# Single edits to a nanobody against TusB

The target was protein TusB from Enterobacterales.

Target sequence: MLHTLRHSPFQCDFSALLRMLGPDDDLLMLEDGVIAALSATESLRALQASGAALFALGDDLVARGLSRYIPVEIRLVDYNGFVALAVKNPQQMVW

Starting nanobody, numbered sequentially rather than by an antibody scheme: QVQLVESGGGLVQVGGSLRLSCVVSGSISNIFGIGWYRQAPGKRREMVADIFSSGYTDYAGSVKGRFTISRDNAKKTSYLQMNNVKPEDTGVYYCRLFSDDIYWGQGTQVTVSS

This is the structural model for those sequences.
Amino acid sequence: MLHTLRHSPFQCDFSALLRMLGPDDDLLMLEDGVIAALSATESLRALQASGAALFALGDDLVARGLSRYIPVEIRLVDYNGFVALAVKNPQQMVW
Amino acid sequence: QVQLVESGGGLVQVGGSLRLSCVVSGSISNIFGIGWYRQAPGKRREMVADIFSSGYTDYAGSVKGRFTISRDNAKKTSYLQMNNVKPEDTGVYYCRLFSDDIYWGQGTQVTVSS
Repeated sequence: MLHTLRHSPFQCDFSALLRMLGPDDDLLMLEDGVIAALSATESLRALQASGAALFALGDDLVARGLSRYIPVEIRLVDYNGFVALAVKNPQQMVW
Repeated sequence: QVQLVESGGGLVQVGGSLRLSCVVSGSISNIFGIGWYRQAPGKRREMVADIFSSGYTDYAGSVKGRFTISRDNAKKTSYLQMNNVKPEDTGVYYCRLFSDDIYWGQGTQVTVSS
């Protein structure tokens, strides 16, 4: 399943997202959701523990001045990569 | 197959300079940027410098003003110019592609000696 996180972990039900994520899922963080992907954060540790493949929209990180905090475990995609994730996953959940 | 090959590592004296290169080969359609990371023994791999396809660059605070990242798009190569090196710069230096998958080079050792 593809999960898309558009909101900061402080502005959504992040605990519910963590309960839903599993090893066969893809998570794409975009817009303010890229805040969950930052190095040395509790949110990133929790996401890594889920076993899901973790992606972030690179333009949203750069636009927010967060490029320095991109962790080694995060894949970066552009909009074409977002489309590819959506095609790969028949079901999608938005956060 | 995408490959990243670092070169230019070696022994350098404190206050000296070294230039690292990362050559990207193979076919890849979605390169968002290139980053340099380093790992000292017993420590986690840390960000050193990034350069994005837009030309935007960023640096770790510990290297700012001493290191310069650049690229040559025609050669598919990123460079890390290391000036005024310090003992804490010792480690294995890796290049990474920012892309839809995890791509790392094999690393090149940099050793700063007094």

All structures and outcomes reported here were computed, and none was measured experimentally.

## 1. Tyr56Leu

The first candidate replaced the binder's CDR2 residue Tyr56, which only grazed the target's helical residues Val62 and Ser67, with leucine. The edit was flagged for a large predicted affinity gain and was carried forward into the parent sequence.

Leu56 packed against target Asp59 and Val62, and the pose shifted. Binder Phe32 left target Gly58 and reached Asn80 and Gly81, while binder Phe52 moved from target Val62 and Ser67 onto Gly58. A compact aliphatic side chain probably fitted this helix better than tyrosine, although the reseated aromatic rings may have supplied part of the gain.

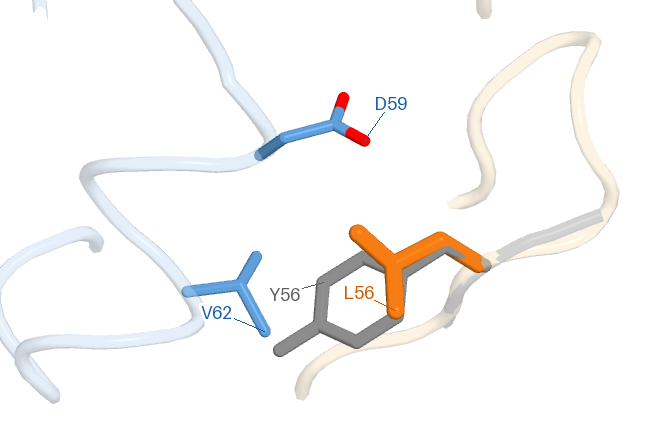
Tyr56Leu near target Asp59 and Val62, with the old binder laid onto the new pose, the old side chain in gray, the new one in orange and target residues in blue. In every panel, a dashed line is a polar contact in that particular model; only those that persist from model to model count as bonds in the text.

## 2. Phe32Leu

Binder Phe32, in CDR1, lay against target Val77, Asp78, Asn80 and Gly81, where a strand leads into a helix. Phe32Leu, applied to the parent sequence, yielded a much looser predicted binder and was discarded.

In a shifted pose, Leu32 contacted target Leu76, Val77 and Asp78 but missed Asn80 and Gly81. Binder Phe52 slid back to target Val62 and Ser67, and binder Leu56 lost target Asp59. A salt bridge gained between binder Asp58 and target Arg68 did not compensate. Leucine probably lacked the broad, flat face needed to cover the surface around target Gly81.

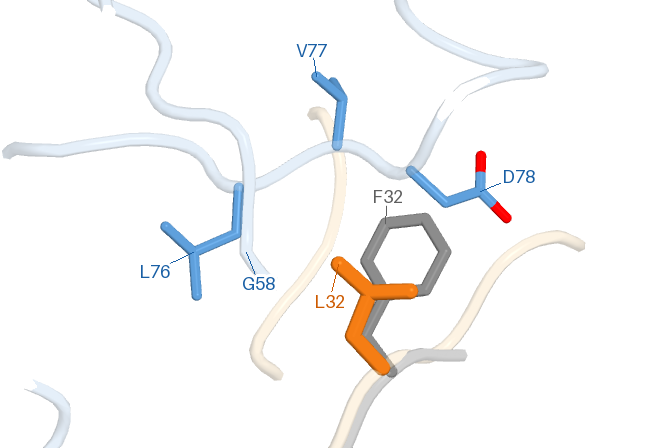
Phe32Leu near target Gly58, Leu76, Val77 and Asp78, with the old binder laid onto the new pose.

## 3. Ile102Trp

Binder Ile102, in CDR3, rested against target Glu73 and Arg75. With Ile102Trp, the binder was predicted to hold the target far less tightly, so the parent sequence stood.

Trp102 kept both contacts and added target Val72, but the salt bridge from binder Asp101 to target Arg75 disappeared. The bulky indole may have disturbed the way CDR3 lay along the target strand, despite touching more of the surface.

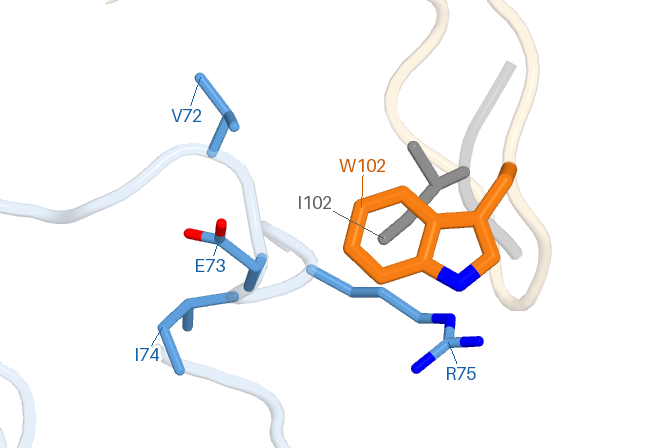
Ile102Trp beside target Val72, Glu73, Ile74 and Arg75.

## 4. Phe32Lys

This candidate put lysine in place of binder Phe32, the ring covering target Val77, Asp78, Asn80 and Gly81. The edit was flagged for a large predicted affinity loss and was not kept.

The complex could not be modelled reliably, so no new contacts could be assigned. Although target Asp78 offered a possible charge partner, a flexible, charged chain was probably a poor substitute for a rigid ring, consistent with the leucine result.

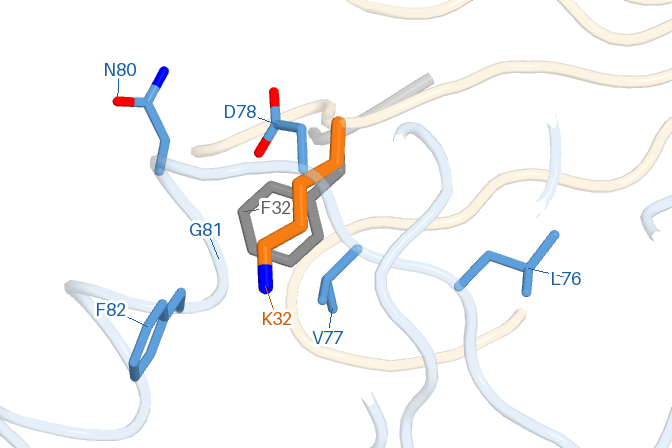
Phe32Lys laid onto the earlier design's pose, near target Leu76, Val77, Asp78, Asn80, Gly81 and Phe82.

## 5. Arg96Leu

Binder Arg96, at the base of CDR3, donated hydrogen bonds to the backbone of the target loop residues Val72 and Ile74. Arg96Leu yielded a far weaker binder in the prediction, and arginine was retained.

No dependable binding arrangement emerged. Leucine is shorter than arginine and has no side-chain donors, so the edit likely removed an anchor to the loop's carbonyl groups.

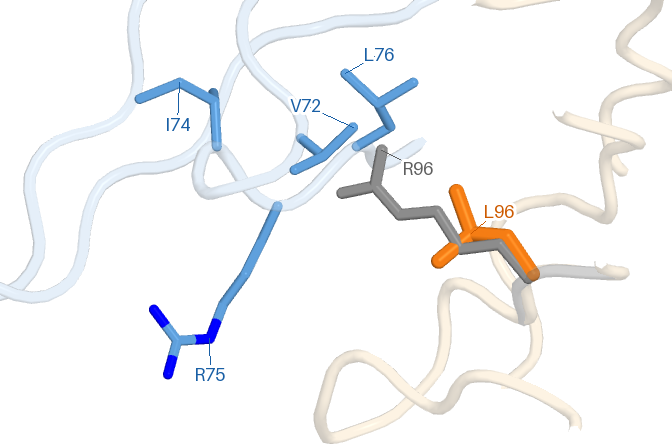
Arg96Leu laid onto the earlier design's pose, near target Val72, Ile74, Arg75 and Leu76.

## 6. Ser99Glu

Binder Ser99, in CDR3, made only faint contact with the target strand residues Phe55, Arg75, Leu76 and Val77. With Ser99Glu, modelled binding was much weaker, and the edit was dropped.

Glu99 merely brushed target Arg75 and Leu76 and formed no salt bridge. These small contact changes did not explain the size of the loss. Possibly this part of CDR3 needed a small, uncharged residue.

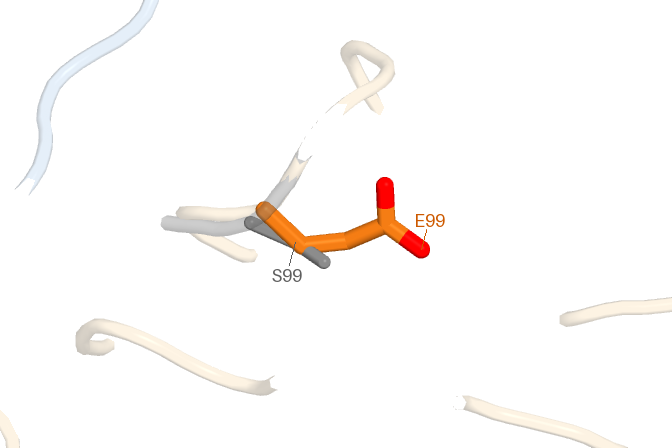
Ser99Glu, with no target residue close enough to be drawn.

## 7. Phe52Ser

Binder Phe52, in CDR2, bridged Gly58 in a target helix and Leu76 in a target strand. Phe52Ser was flagged for a large predicted drop in affinity, leaving the parent sequence unchanged.

The candidate could not be placed on the target with confidence. Glycine leaves room for a ring to approach the backbone, and a small, polar serine probably could neither fill that space nor bury target Leu76.

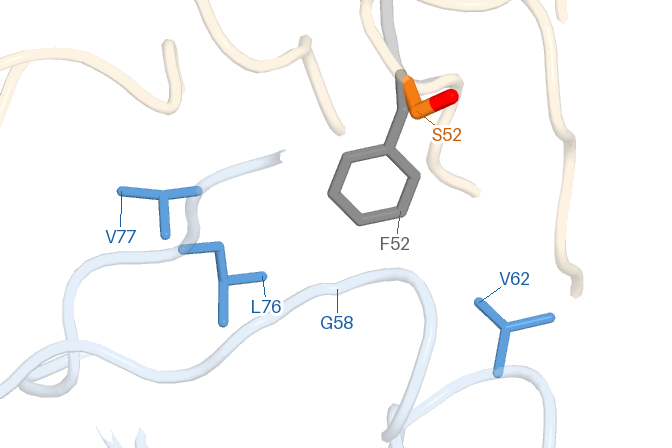
Phe52Ser laid onto the earlier design's pose, near target Gly58, Val62, Leu76 and Val77.

## 8. Asp100Lys

Binder Asp100, in CDR3, engaged target Arg75 through a backbone hydrogen bond. Asp100Lys yielded a looser predicted binder and was set aside.

Lys100 preserved the hydrogen bond, but binder Phe32 lost target Asn80, and binder Asp101 lost its salt bridge to target Arg75. A positive charge may have been unwelcome near that arginine, and the new side chain gained no packing in return.

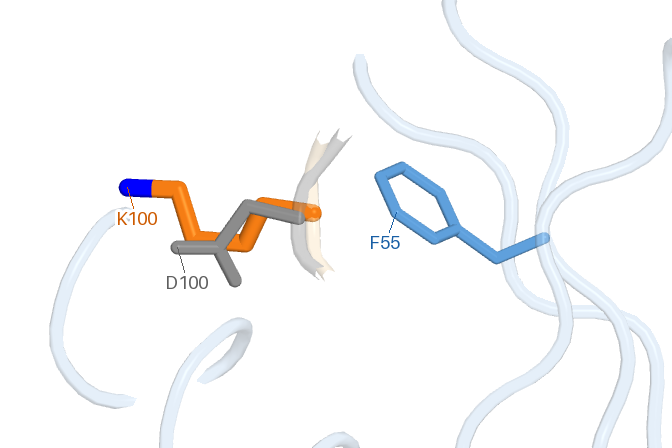
Asp100Lys beside target Phe55.

## 9. Asp100Glu

The next candidate lengthened binder Asp100, whose backbone bonded to target Arg75, to glutamate. With Asp100Glu, the binder was predicted to hold the target about as tightly as before, and the parent sequence was retained.

The backbone bond persisted, while the salt bridge from binder Asp101 to target Arg75 was again lost. That bridge therefore seemed dispensable, and its loss alone was unlikely to explain the Ile102Trp or Asp100Lys results.

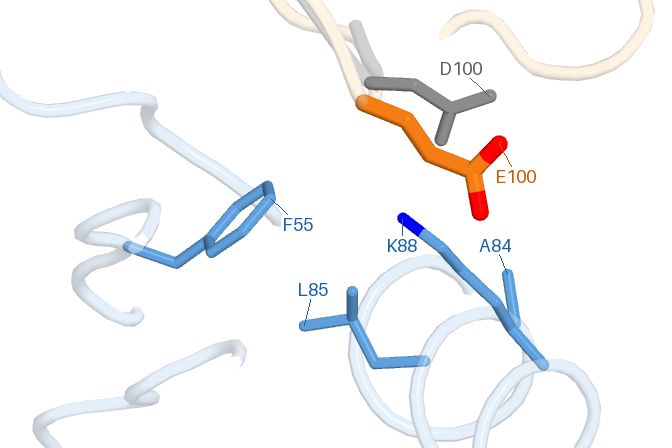
Asp100Glu near target Phe55, Ala84, Leu85 and Lys88.

## 10. Asp50His

Binder Asp50, in CDR2, lightly touched target Ser67 and Leu76. Asp50His was flagged for a predicted affinity gain and joined Tyr56Leu in the parent sequence.

His50 touched the same two residues just as lightly, and the binder's framework residue Met47 gained packing against target Ser67. The contacts accounted for little of the improvement. A mostly neutral histidine may have been easier to shield from water than a carboxylate with no opposing charge on the target.

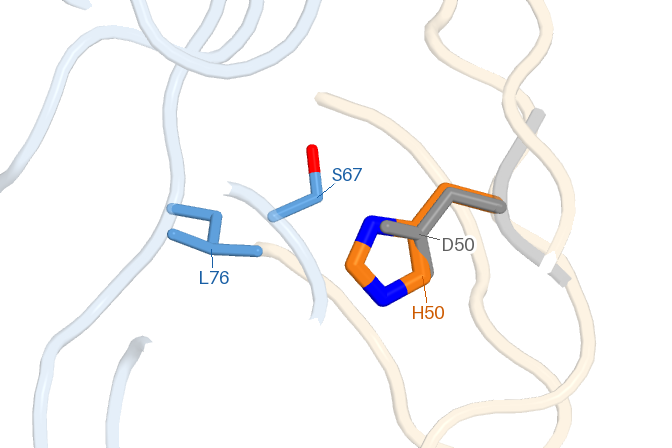
Asp50His near target Ser67 and Leu76.

## 11. Phe32Leu with His50 present

In the updated parent sequence, binder Phe32 contacted target Val77, Asn80 and Gly81. Phe32Leu, applied to this background, yielded a far looser predicted binder and was discarded.

The pose shifted, and Leu32 again settled on target Leu76, Val77 and Asp78. Binder His50 gained a hydrogen bond to the backbone of target Ser67, but binder Met47, Phe52 and Leu56 lost target Ser67, Gly58 and Asp59, respectively. The similar result in two backgrounds suggested that the ring at position 32 helped set the orientation of the whole nanobody.

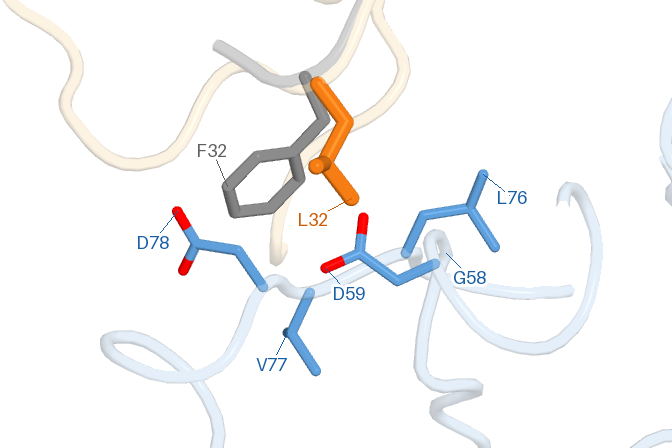
Phe32Leu near target Gly58, Asp59, Leu76, Val77 and Asp78, with the old binder laid onto the new pose.

## 12. Phe52Arg

Binder Phe52 now lay against target Gly58, Leu76, Val77 and Asp78. With Phe52Arg, predicted binding was far weaker, and phenylalanine stayed.

The prediction did not settle on a trustworthy complex. Since both small serine and large arginine fared badly, the site probably needed a nonpolar ring rather than bulk alone, even with target Asp78 nearby.

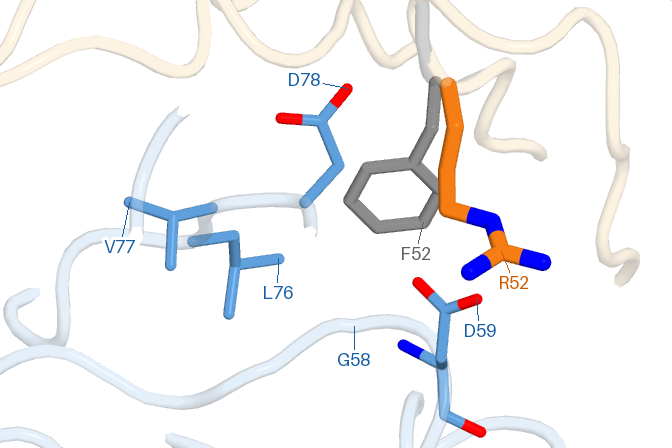
Phe52Arg laid onto the earlier design's pose, near target Gly58, Asp59, Leu76, Val77 and Asp78.

## 13. Ser99Arg

This candidate placed arginine at binder Ser99, which skimmed target Phe55, Arg75 and Leu76. The edit was flagged for a large predicted affinity loss and was not adopted.

Arg99 formed a backbone-to-backbone hydrogen bond with target Leu76. Binder His50 gained a hydrogen bond and packing with target Ser67, and binder Phe52 reached target Val62, while binder Met47 and Asp58 lost those two residues, respectively. This exchange did not explain the loss. Long side chains of either charge had now been disfavored here, suggesting limited room or a cost for burying charge.

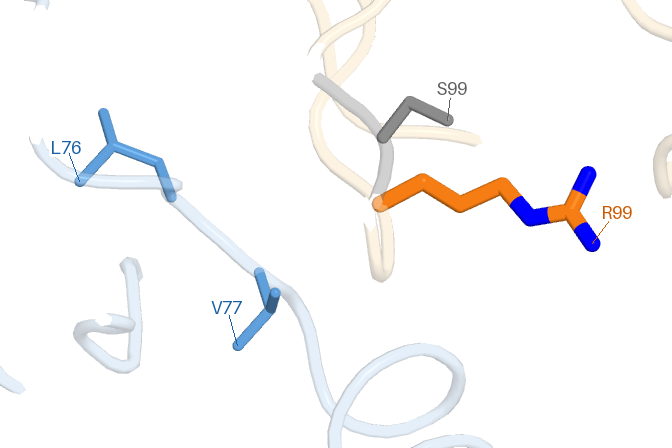
Ser99Arg near target Leu76 and Val77.

## 14. Asp100Leu

Binder Asp100 still contributed only its backbone hydrogen bond to target Arg75. Asp100Leu yielded a tighter predicted binder and was carried forward alongside Tyr56Leu and Asp50His.

Leu100 kept the bond and added packing against Phe55 in a target strand and Ala84 and Leu85 in a target helix. Burial of this hydrophobic patch was the likely source of the gain. None of the charged residues tried here, aspartate, glutamate or lysine, had packed against it.

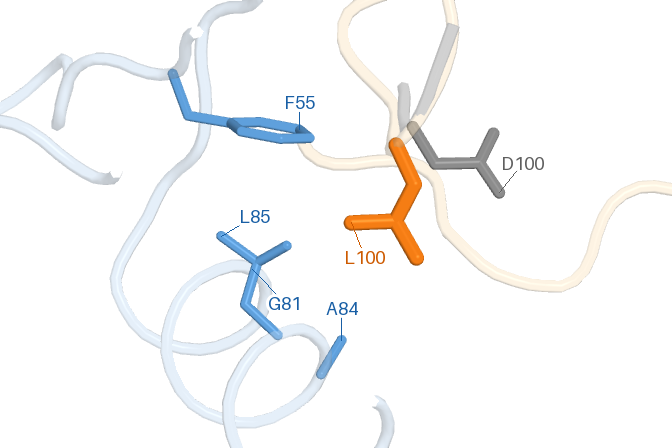
Asp100Leu beside target Phe55, Gly81, Ala84 and Leu85.

## 15. Ile102Thr

Binder Ile102 remained in contact with target Glu73 and Arg75. With Ile102Thr, the binder was predicted to hold the target less tightly, so isoleucine was kept.

Thr102 lost target Glu73 and only grazed Arg75. Isoleucine probably covered the aliphatic stems of these charged side chains, a role for which threonine seemed too small and polar, and tryptophan too large.

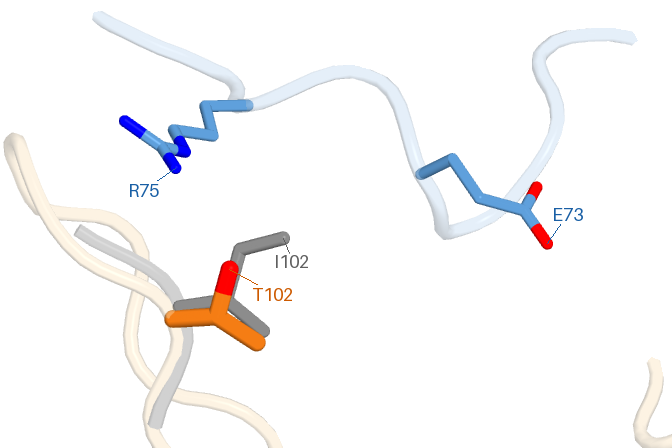
Ile102Thr near target Glu73 and Arg75.

## 16. Tyr59Trp

Binder Tyr59, in CDR2, had no persistent contact with the target. Tyr59Trp was flagged as making essentially no difference to predicted affinity and was not carried forward.

Trp59 also stayed clear of the target, which probably explained why exchanging one aromatic ring for another mattered so little.

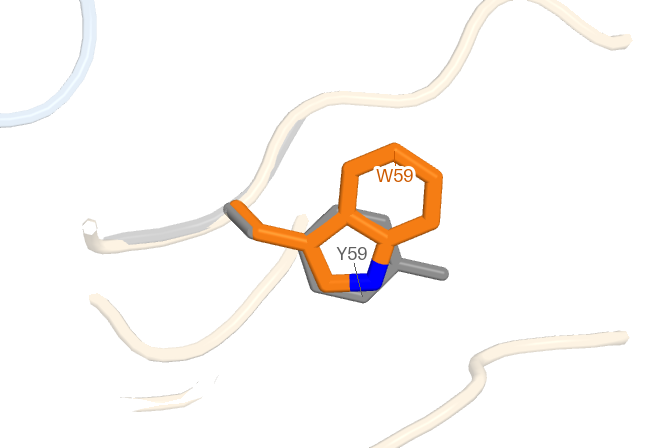
Tyr59Trp, with no target residue close enough to be drawn.

## Final design

The best design combined Asp50His, Tyr56Leu and Asp100Leu. It was predicted to bind far better than the starting nanobody, and its interface was modelled with confidence.

Final sequence: QVQLVESGGGLVQVGGSLRLSCVVSGSISNIFGIGWYRQAPGKRREMVAHIFSSGLTDYAGSVKGRFTISRDNAKKTSYLQMNNVKPEDTGVYYCRLFSLDIYWGQGTQVTVSS

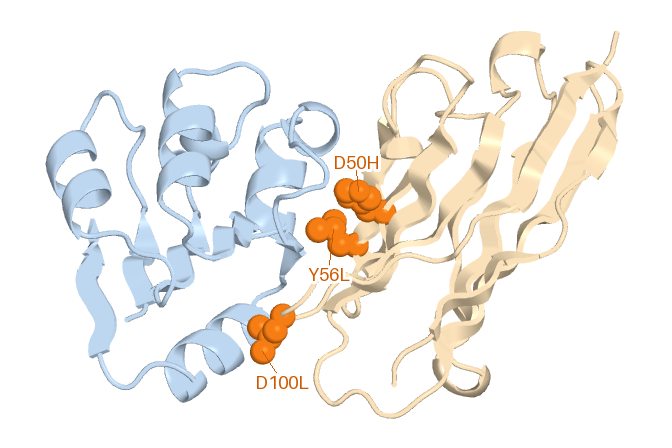
The whole final complex, with the target in pale blue, the binder in pale orange and the side chains that differ from the start as orange spheres.

## What the predictions favored against TusB

The predictions favored two aromatic anchors on the binder: Phe32 over target Val77, Asp78, Asn80 and Gly81, and Phe52 between target Gly58 and Leu76. They also favored Arg96 as a hydrogen-bond donor to the backbone of target Val72 and Ile74. Every replacement tried at these three positions carried a large predicted cost.

Around these anchors, medium-sized aliphatic side chains were preferred: binder Leu56 against target Asp59 and Val62, Leu100 against target Phe55, Ala84 and Leu85, and Ile102 against target Glu73 and Arg75. Histidine was favored over aspartate at binder position 50, and small, neutral serine at 99. Binder Tyr37, Met47, Asp58, Phe98 and Trp104 also contacted the target, but were never varied.

The predictions argued against charged side chains at binder positions 32, 52 and 99, lysine at 100, and either a bulky ring or a small polar residue at 102. Overall, this target appeared to reward well-fitted nonpolar packing and hydrogen bonds to its backbone more than added charge.